# Side-chain changes in a minibinder against a DUF6314 protein

The target was a DUF6314 domain-containing protein from Paracoccaceae: MTAPQALSDFLGTWDIERRIDSDRPGQGGRFRGTATISARESGALYHEKGRLMLPDGTGFLAERRYHWSADGTGGIAVRFDDGRPFHRIGLGAPGARDDHLCAADMYRVAYGFSRWPLWQSRWQVTGPAKDYLMVSDYRRSAASDLS

The starting design was a 70-residue minibinder: MSKLEKALEVIKKILGEQAVKPAEQYVKAGGSVTFTNEAGKRVRLQEFEDENGEKRYRVFDADDKLLAEY

Co-folded model of the target and the binder:
Amino acid sequence: MTAPQALSDFLGTWDIERRIDSDRPGQGGRFRGTATISARESGALYHEKGRLMLPDGTGFLAERRYHWSADGTGGIAVRFDDGRPFHRIGLGAPGARDDHLCAADMYRVAYGFSRWPLWQSRWQVTGPAKDYLMVSDYRRSAASDLS
Amino acid sequence: MSKLEKALEVIKKILGEQAVKPAEQYVKAGGSVTFTNEAGKRVRLQEFEDENGEKRYRVFDADDKLLAEY
Repeated sequence: MTAPQALSDFLGTWDIERRIDSDRPGQGGRFRGTATISARESGALYHEKGRLMLPDGTGFLAERRYHWSADGTGGIAVRFDDGRPFHRIGLGAPGARDDHLCAADMYRVAYGFSRWPLWQSRWQVTGPAKDYLMVSDYRRSAASDLS
Repeated sequence: MSKLEKALEVIKKILGEQAVKPAEQYVKAGGSVTFTNEAGKRVRLQEFEDENGEKRYRVFDADDKLLAEY
């Protein structure tokens, strides 16, 4: 198993299992869905969509998008859908870490690639009024006919 | 009341109380999020940074029409 070396290794459809852990009682959640990482003229579009389920059984359809591009230094620059910079994914190693500071809140991400093509992102968010962990497990969509 | 809290009041009014915490979590981790509740109401919440470096928030309806900005 080789860690991803380029943005092109991520292209395709991924199944997502996500959990959100919070110190506040009853504030966690689970998400099940897919991410499609699709080539574009200058990079790729990350588009995830799925069902978010709260502990009380309430559900939402949730979706979001990011723009991914090769950054010329062996990594991926991740931008919000309006183009503002978000963070970077360093490639070529079994994991990558980055930080995104937004006012007094620190968003720390850790990517795990040691079981590629199984991979994980962990977002730890800390601030004056925040302390939660969001963990997403990705696997390539095995239900496709392209095996 | 913070700008995010004002945006979340709009989310509460359209999507219901249970959407408030998830919308906060997702917009903080994603910069923009679209939710559709079980009644079929769809709303997008966007975080952005103004020219002074302050976090600001927009709420859009299902047709991407701006409902509010804080």

The site lay mainly on the target's β-strands. The binder's first strand paired with target Leu61 and Glu63, its second helix lay against target Leu52, Leu54, Phe60, Tyr132 and Met134, and its second strand reached target Arg84. All structures and changes in binding described here were computed, not measured.

## 1. Lys3→Asn/Ala29→Gln

Lys3→Asn/Ala29→Gln was predicted to strengthen binding and became the best design so far. Binder Ala29, in the second helix, had only grazed the target. Glutamine reached target Tyr107, Trp123 and Met134, hydrogen-bonded to Tyr132, and bonded through its backbone to Tyr66. Binder position 3 made no steady contact before or after, so Gln29 was the likelier contributor, although this step did not separate them.

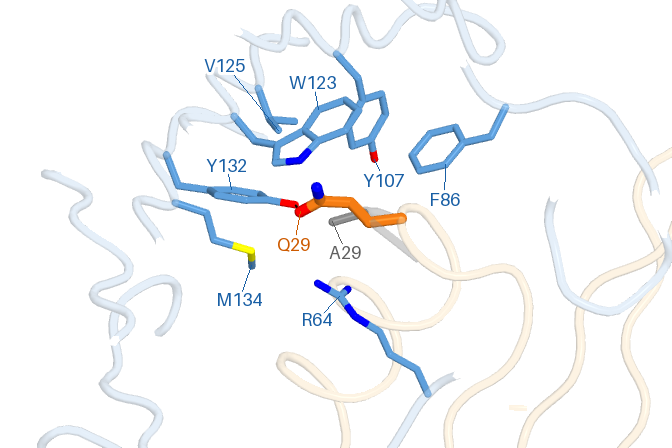
Ala29→Gln, with the old side chain gray, the new one orange, and target residues including Tyr107, Trp123, Tyr132 and Met134 blue. Throughout, dashed lines are the polar contacts of just the one model drawn; the text counts only contacts that most of the models share.

## 2. Pro22→Met/Thr34→Tyr

Pro22→Met/Thr34→Tyr ranked far lower and was dropped. Methionine kept the helical proline's contacts with target Leu52 and Leu54 and added Phe60, while tyrosine kept the strand pairing and hydrogen-bonded to target Arg65. These gains did not explain the result, though salt bridges to target Lys130 and Arg84 disappeared elsewhere.

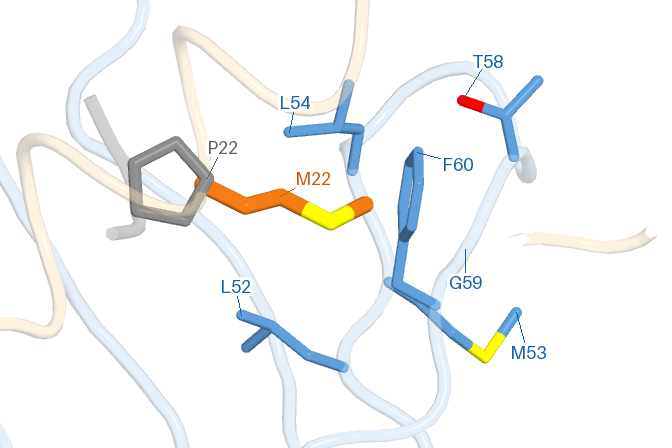
Pro22→Met beside target Leu52, Leu54 and Phe60.

## 3. Gln18→His/Thr34→Lys/Glu47→Trp

Gln18→His/Thr34→Lys/Glu47→Trp was predicted to bind worse and was not kept. Histidine added a hydrogen bond to target Asp56, but lysine placed a positive charge near target Arg65. Tryptophan lay against target Phe80 and Arg84 at the cost of the salt bridge to Arg84, and binder Arg42 lost its bridge to target Glu63. Poorer charge pairing may have outweighed the gains.

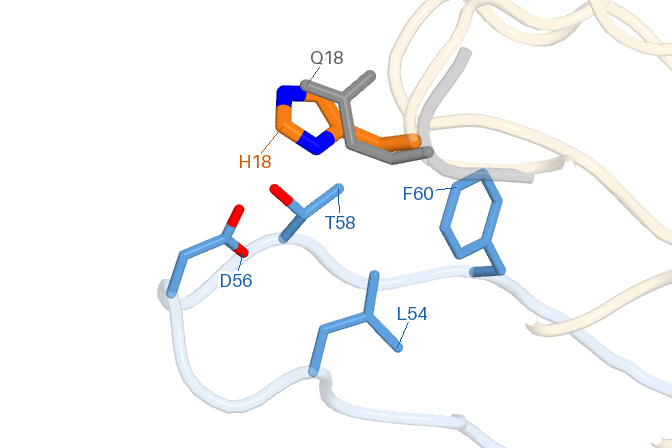
Gln18→His near target Asp56 and Thr58.

## 4. Asn37→His/Glu38→Phe/Glu47→Thr

Asn37→His/Glu38→Phe/Glu47→Thr ranked far lower and was discarded. No reliable placement on the target emerged. Previously, binder Asn37 had rested on target Phe60, while binder Glu38 and Glu47 had paired with target Arg51 and Arg84, respectively. Removing both acids may have mattered, but no single mutation could be blamed.

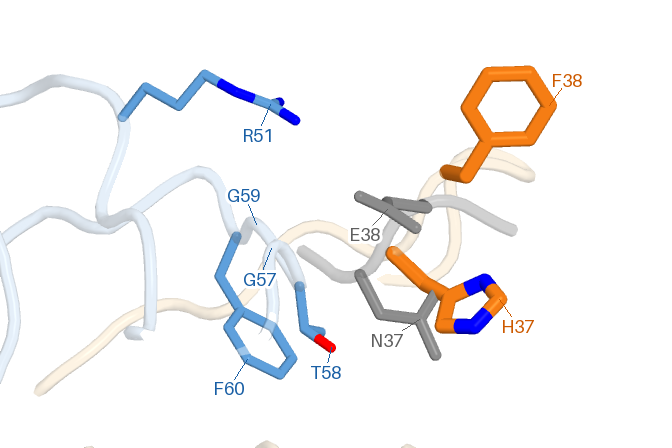
Glu38→Phe and Asn37→His, laid onto the earlier design's pose, near target Arg51, Gly59 and Phe60.

## 5. Gly30→Ser

Gly30→Ser was predicted to be advantageous and was carried forward. At this position in the second helix, glycine had scarcely met the target, whereas serine settled against target Arg64 and Tyr66. A small side chain plausibly filled space that glycine had left empty.

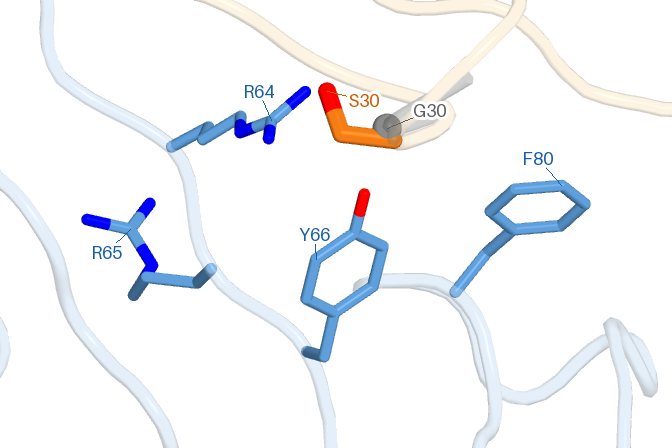
Gly30→Ser beside target Arg64 and Tyr66.

## 6. Phe35→Leu

Phe35→Leu was predicted to be tolerated, ranking about the same, and was not adopted here. On the binder's first strand, leucine retained contact with target Phe60 and Ala62 but no longer reached Leu52. A smaller hydrophobic side chain apparently sufficed.

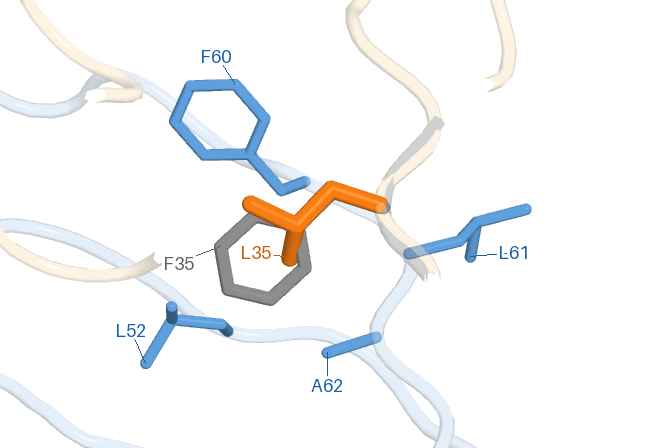
Phe35→Leu facing target Leu52, Phe60 and Ala62.

## 7. Tyr26→Glu

Tyr26→Glu was predicted to be severely damaging and was rejected. The variant could not be placed on the target with confidence. The tyrosine, in the second helix, had hydrogen-bonded to target Arg18 and lain against Arg64. Although an acid might seem suited to these arginines, the surroundings also held target Ile20, Leu52 and Met134, where losing a ring and burying a charge was probably costly.

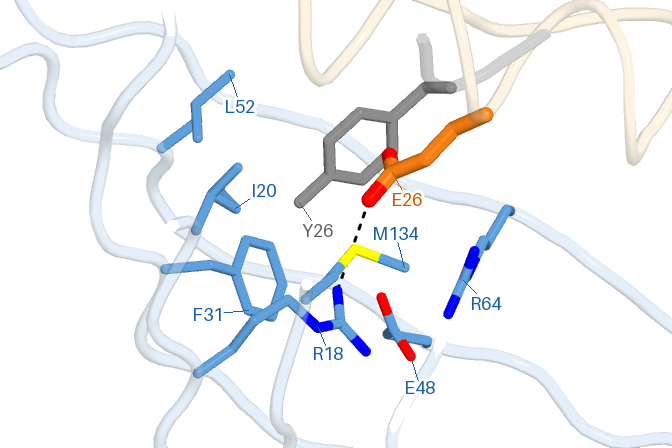
Tyr26→Glu among target Arg18, Ile20, Leu52, Arg64 and Met134.

## 8. Gln25→Met/Tyr26→Phe/Phe35→Leu

Gln25→Met/Tyr26→Phe/Phe35→Leu was predicted to bind better and became the best design so far. Methionine gave up a hydrogen bond to the backbone of target Gln27, but touched Ile20 and Gln27 as well as Tyr132. Phenylalanine lost the bond to target Arg18 and nestled among Ile20, Leu52, Arg64 and Met134. Leucine again met target Phe60 and Ala62. As it had been neutral alone, the gain probably came from more hydrophobic packing by the helix, with the shares of binder Met25 and Phe26 unresolved.

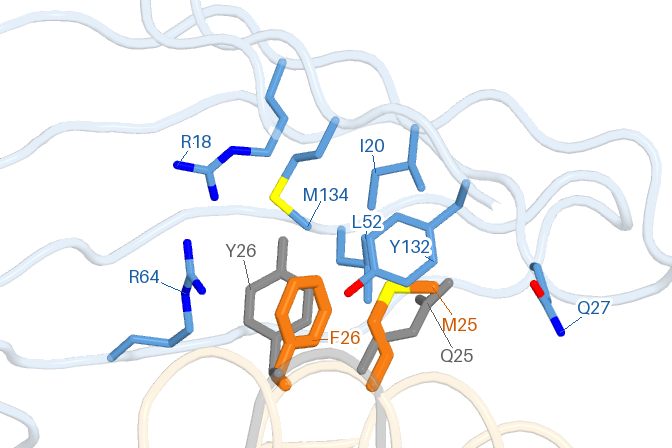
Tyr26→Phe and Gln25→Met against target Ile20, Leu52, Tyr132 and Met134.

## 9. Gln29→Ala

Gln29→Ala was predicted to weaken binding sharply, so glutamine stayed. Alanine preserved the backbone hydrogen bond to target Tyr66, but lost the packing against Tyr107 and Met134 and the bond to Tyr132. This isolated reversal supported the view that the glutamine side chain had driven the gain in step 1.

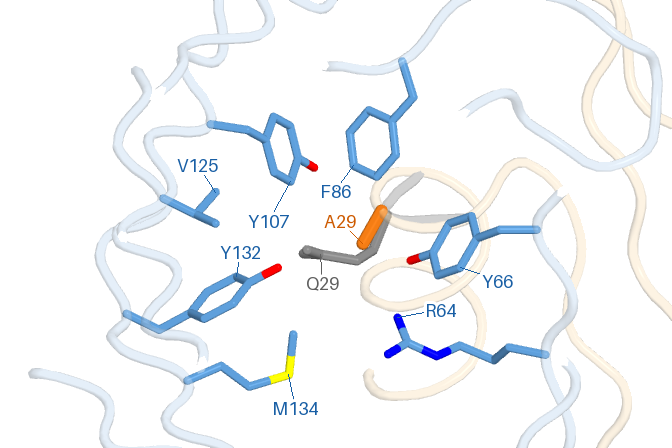
Gln29→Ala near target Tyr66, Tyr107, Tyr132 and Met134.

## 10. Gln18→Tyr/Gln29→Ile/Glu47→Lys

Gln18→Tyr/Gln29→Ile/Glu47→Lys ranked far lower and was set aside. Tyrosine only brushed target Thr58 and Phe60, where glutamine had packed. Isoleucine reached target Tyr107 and Trp123, but lost Met134 and could not hydrogen-bond to Tyr132. Lysine replaced the salt bridge to target Arg84 with a like-charge approach. Any of these changes could have contributed.

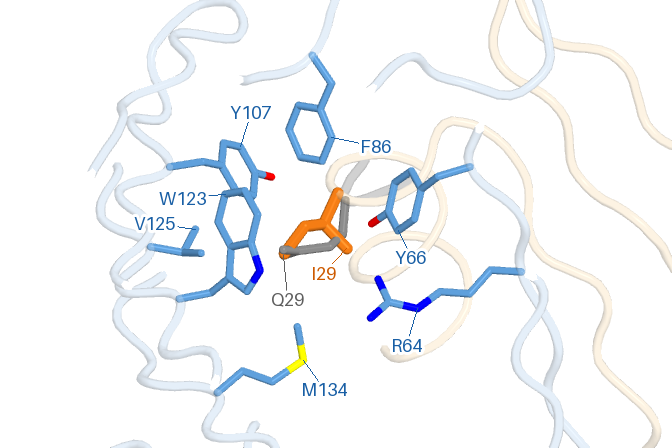
Gln29→Ile beside target Tyr66, Tyr107 and Trp123.

## 11. Ala19→Leu

With Ala19→Leu, the design was predicted to bind worse, and alanine was retained. Both side chains, in the second helix, touched target Phe60. With leucine, however, binder Pro22 moved from target Leu52 toward Phe60, and binder Asn37 lost Phe60. The extra bulk seemed to unsettle neighbouring contacts.

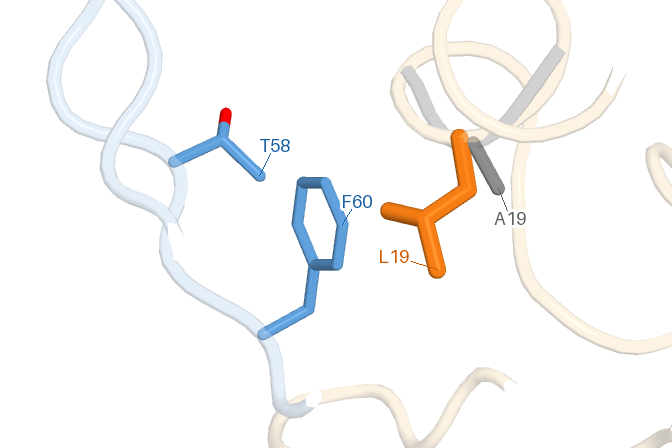
Ala19→Leu beside target Thr58 and Phe60.

## 12. Glu47→Asp/Glu49→Tyr

Glu47→Asp/Glu49→Tyr ranked lower and was not kept. On the binder's second strand, aspartate preserved the salt bridge to target Arg84, but lost the packing against it and lay near the negatively charged target Asp82. Tyrosine touched Arg84 as glutamate had. The shorter acid may have fitted less well, although its effect was not isolated.

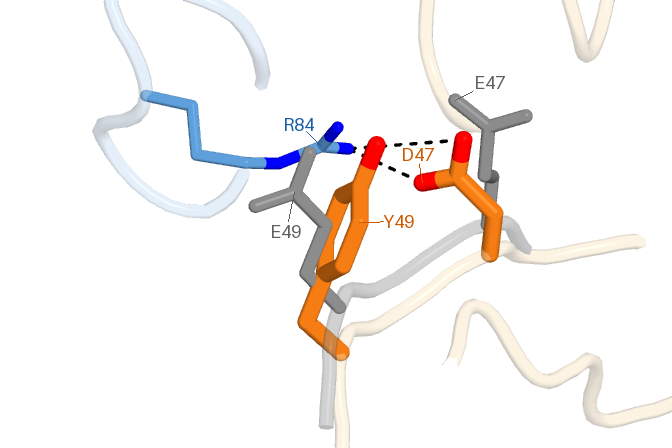
Glu47→Asp and Glu49→Tyr beside target Arg84.

## 13. Phe26→Ala/Lys28→Asn/Glu38→Gln

Phe26→Ala/Lys28→Asn/Glu38→Gln was predicted to be damaging and was dropped. Alanine abandoned the ring's contacts with target Ile20, Leu52, Arg64 and Met134. Binder position 28 remained marginal to the interface, and glutamine lost the hydrogen bond to the backbone of target Gly59. The missing ring was the most plausible cause.

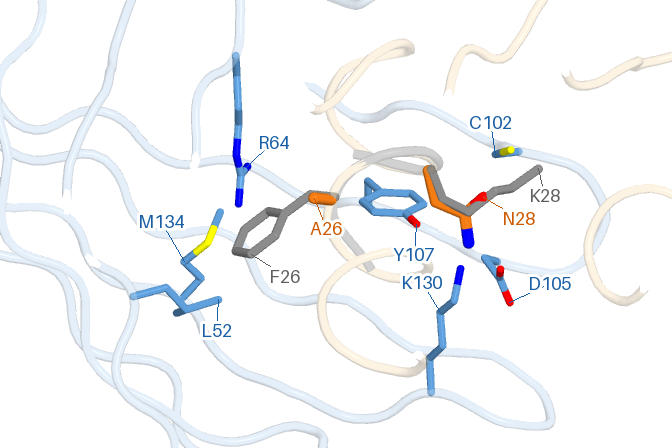
Phe26→Ala and Lys28→Asn near target Leu52, Arg64, Tyr107 and Met134.

## 14. Glu38→Gln

Glu38→Gln alone left predicted binding about unchanged and was not adopted. This binder loop residue again lost its hydrogen bond to target Gly59. The bond thus appeared dispensable, which pointed to the other mutations as the cause of the decline in step 13.

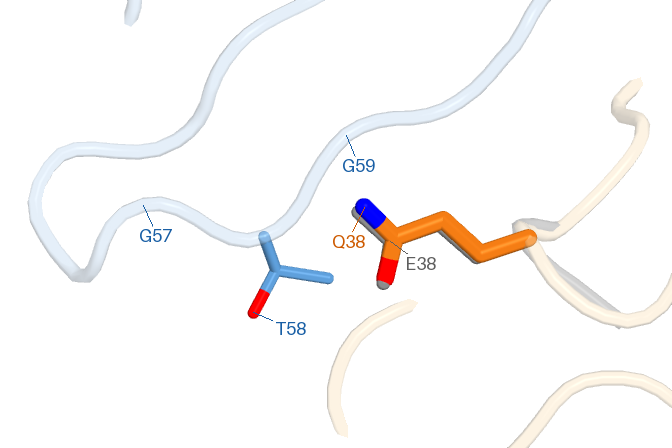
Glu38→Gln near target Gly57, Thr58 and Gly59.

## 15. Leu35→Glu/Lys55→His

Leu35→Glu/Lys55→His was predicted to bind far worse and was discarded. Glutamate lost the packing against target Phe60 and Ala62 and only skimmed Leu61. Histidine, on the binder's third strand, removed a like-charge approach to target Arg84 but made little contact. A charge on the hydrophobic patch was the likelier problem, as both phenylalanine and leucine had suited it.

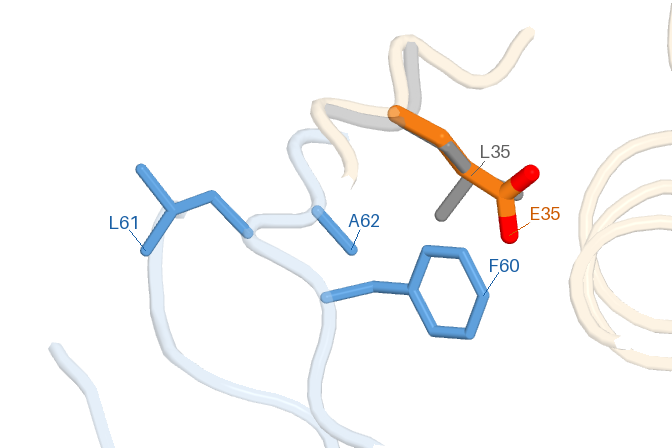
Leu35→Glu facing target Phe60, Leu61 and Ala62.

## 16. Leu15→Phe

Leu15→Phe ranked lower, and leucine remained. Leucine, in the binder's first helix, had just grazed target Phe60, and phenylalanine made no steady contact. Binder Glu38 lost its bond to target Gly59, but that had seemed unimportant in step 14, so the contacts left this result unexplained.

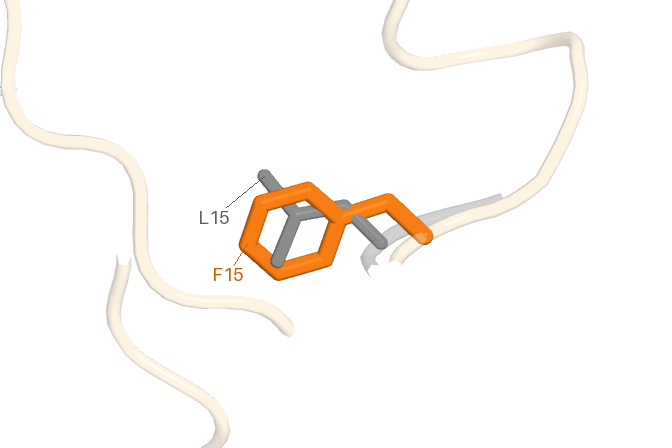
Leu15→Phe, with no target residue close enough to be drawn.

## 17. Ala19→Asp/Ser32→Glu/Val33→Ile

Ala19→Asp/Ser32→Glu/Val33→Ile was predicted to weaken binding and was rejected. Aspartate lost contact with target Phe60. On the first strand, serine had hydrogen-bonded to target Asp81; glutamate instead brought a like charge to it, while gaining a salt bridge to target Arg65. Isoleucine, like valine, hardly met the target. Either new acid may have been responsible.

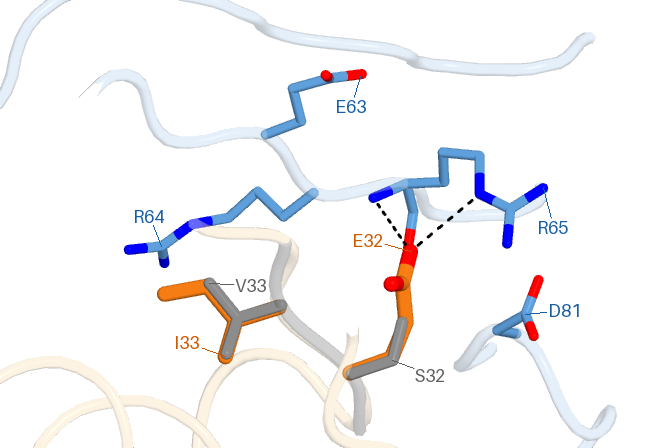
Ser32→Glu and Val33→Ile near target Glu63, Arg65 and Asp81.

## 18. Val33→Arg/Glu38→Asn/Glu49→Arg

Val33→Arg/Glu38→Asn/Glu49→Arg ranked far lower and was not kept. Binder Arg33 formed a salt bridge with target Glu48 but came close to target Arg18 and Arg64. Asparagine exchanged the hydrogen bond to target Gly59 for one to Arg51, and binder Arg49 lost contact with target Arg84. Binder Pro22, Met25 and Phe26 also lost some packing. Adding positive charge to an arginine-rich site was a plausible cause.

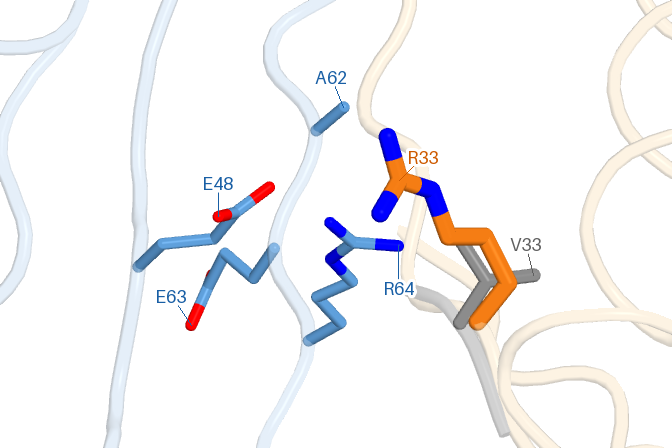
Val33→Arg near target Glu48, Glu63 and Arg64.

## The final design and the target's preferences

The best design overall came from step 8 and carried Lys3→Asn/Gln25→Met/Tyr26→Phe/Ala29→Gln/Gly30→Ser/Phe35→Leu. It was predicted to bind far better than the start, with a confidently modelled interface.

Its sequence was: MSNLEKALEVIKKILGEQAVKPAEMFVKQSGSVTLTNEAGKRVRLQEFEDENGEKRYRVFDADDKLLAEY

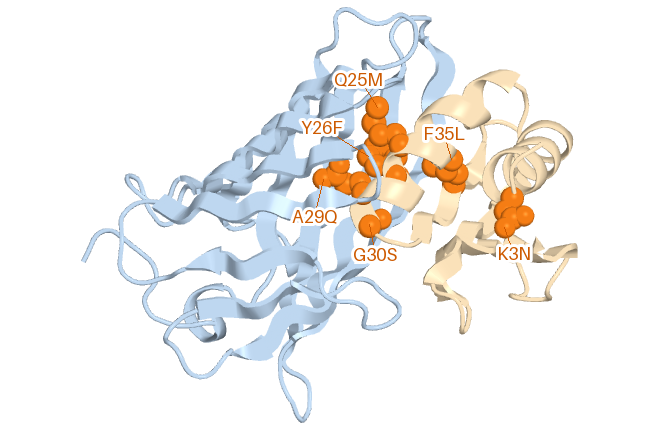
The whole final complex, with the target pale blue, the binder pale orange, and side chains that differ from the start as orange spheres.

The predictions favored a helix fitted closely to the target's strands, alongside backbone pairing from binder positions 34 and 36. The clearest single-mutation support was for binder Gln29, long enough to pack against target Tyr107 and Met134 and able to hydrogen-bond to Tyr132, and for binder Ser30 against target Arg64 and Tyr66. An aromatic ring at binder position 26, with methionine at 25, suited the patch around target Ile20. Near target Phe60, the predictions favored alanine at binder position 19 and leucine or phenylalanine at 35. Glutamate at binder position 47 complemented target Arg84, though it was only ever changed alongside other residues.

The predictions argued against an acid at binder position 26, alanine at 29, and greater bulk at 15 or 19. Less directly, they disfavored acids at 19 or 35 and positive charges near the target's arginines.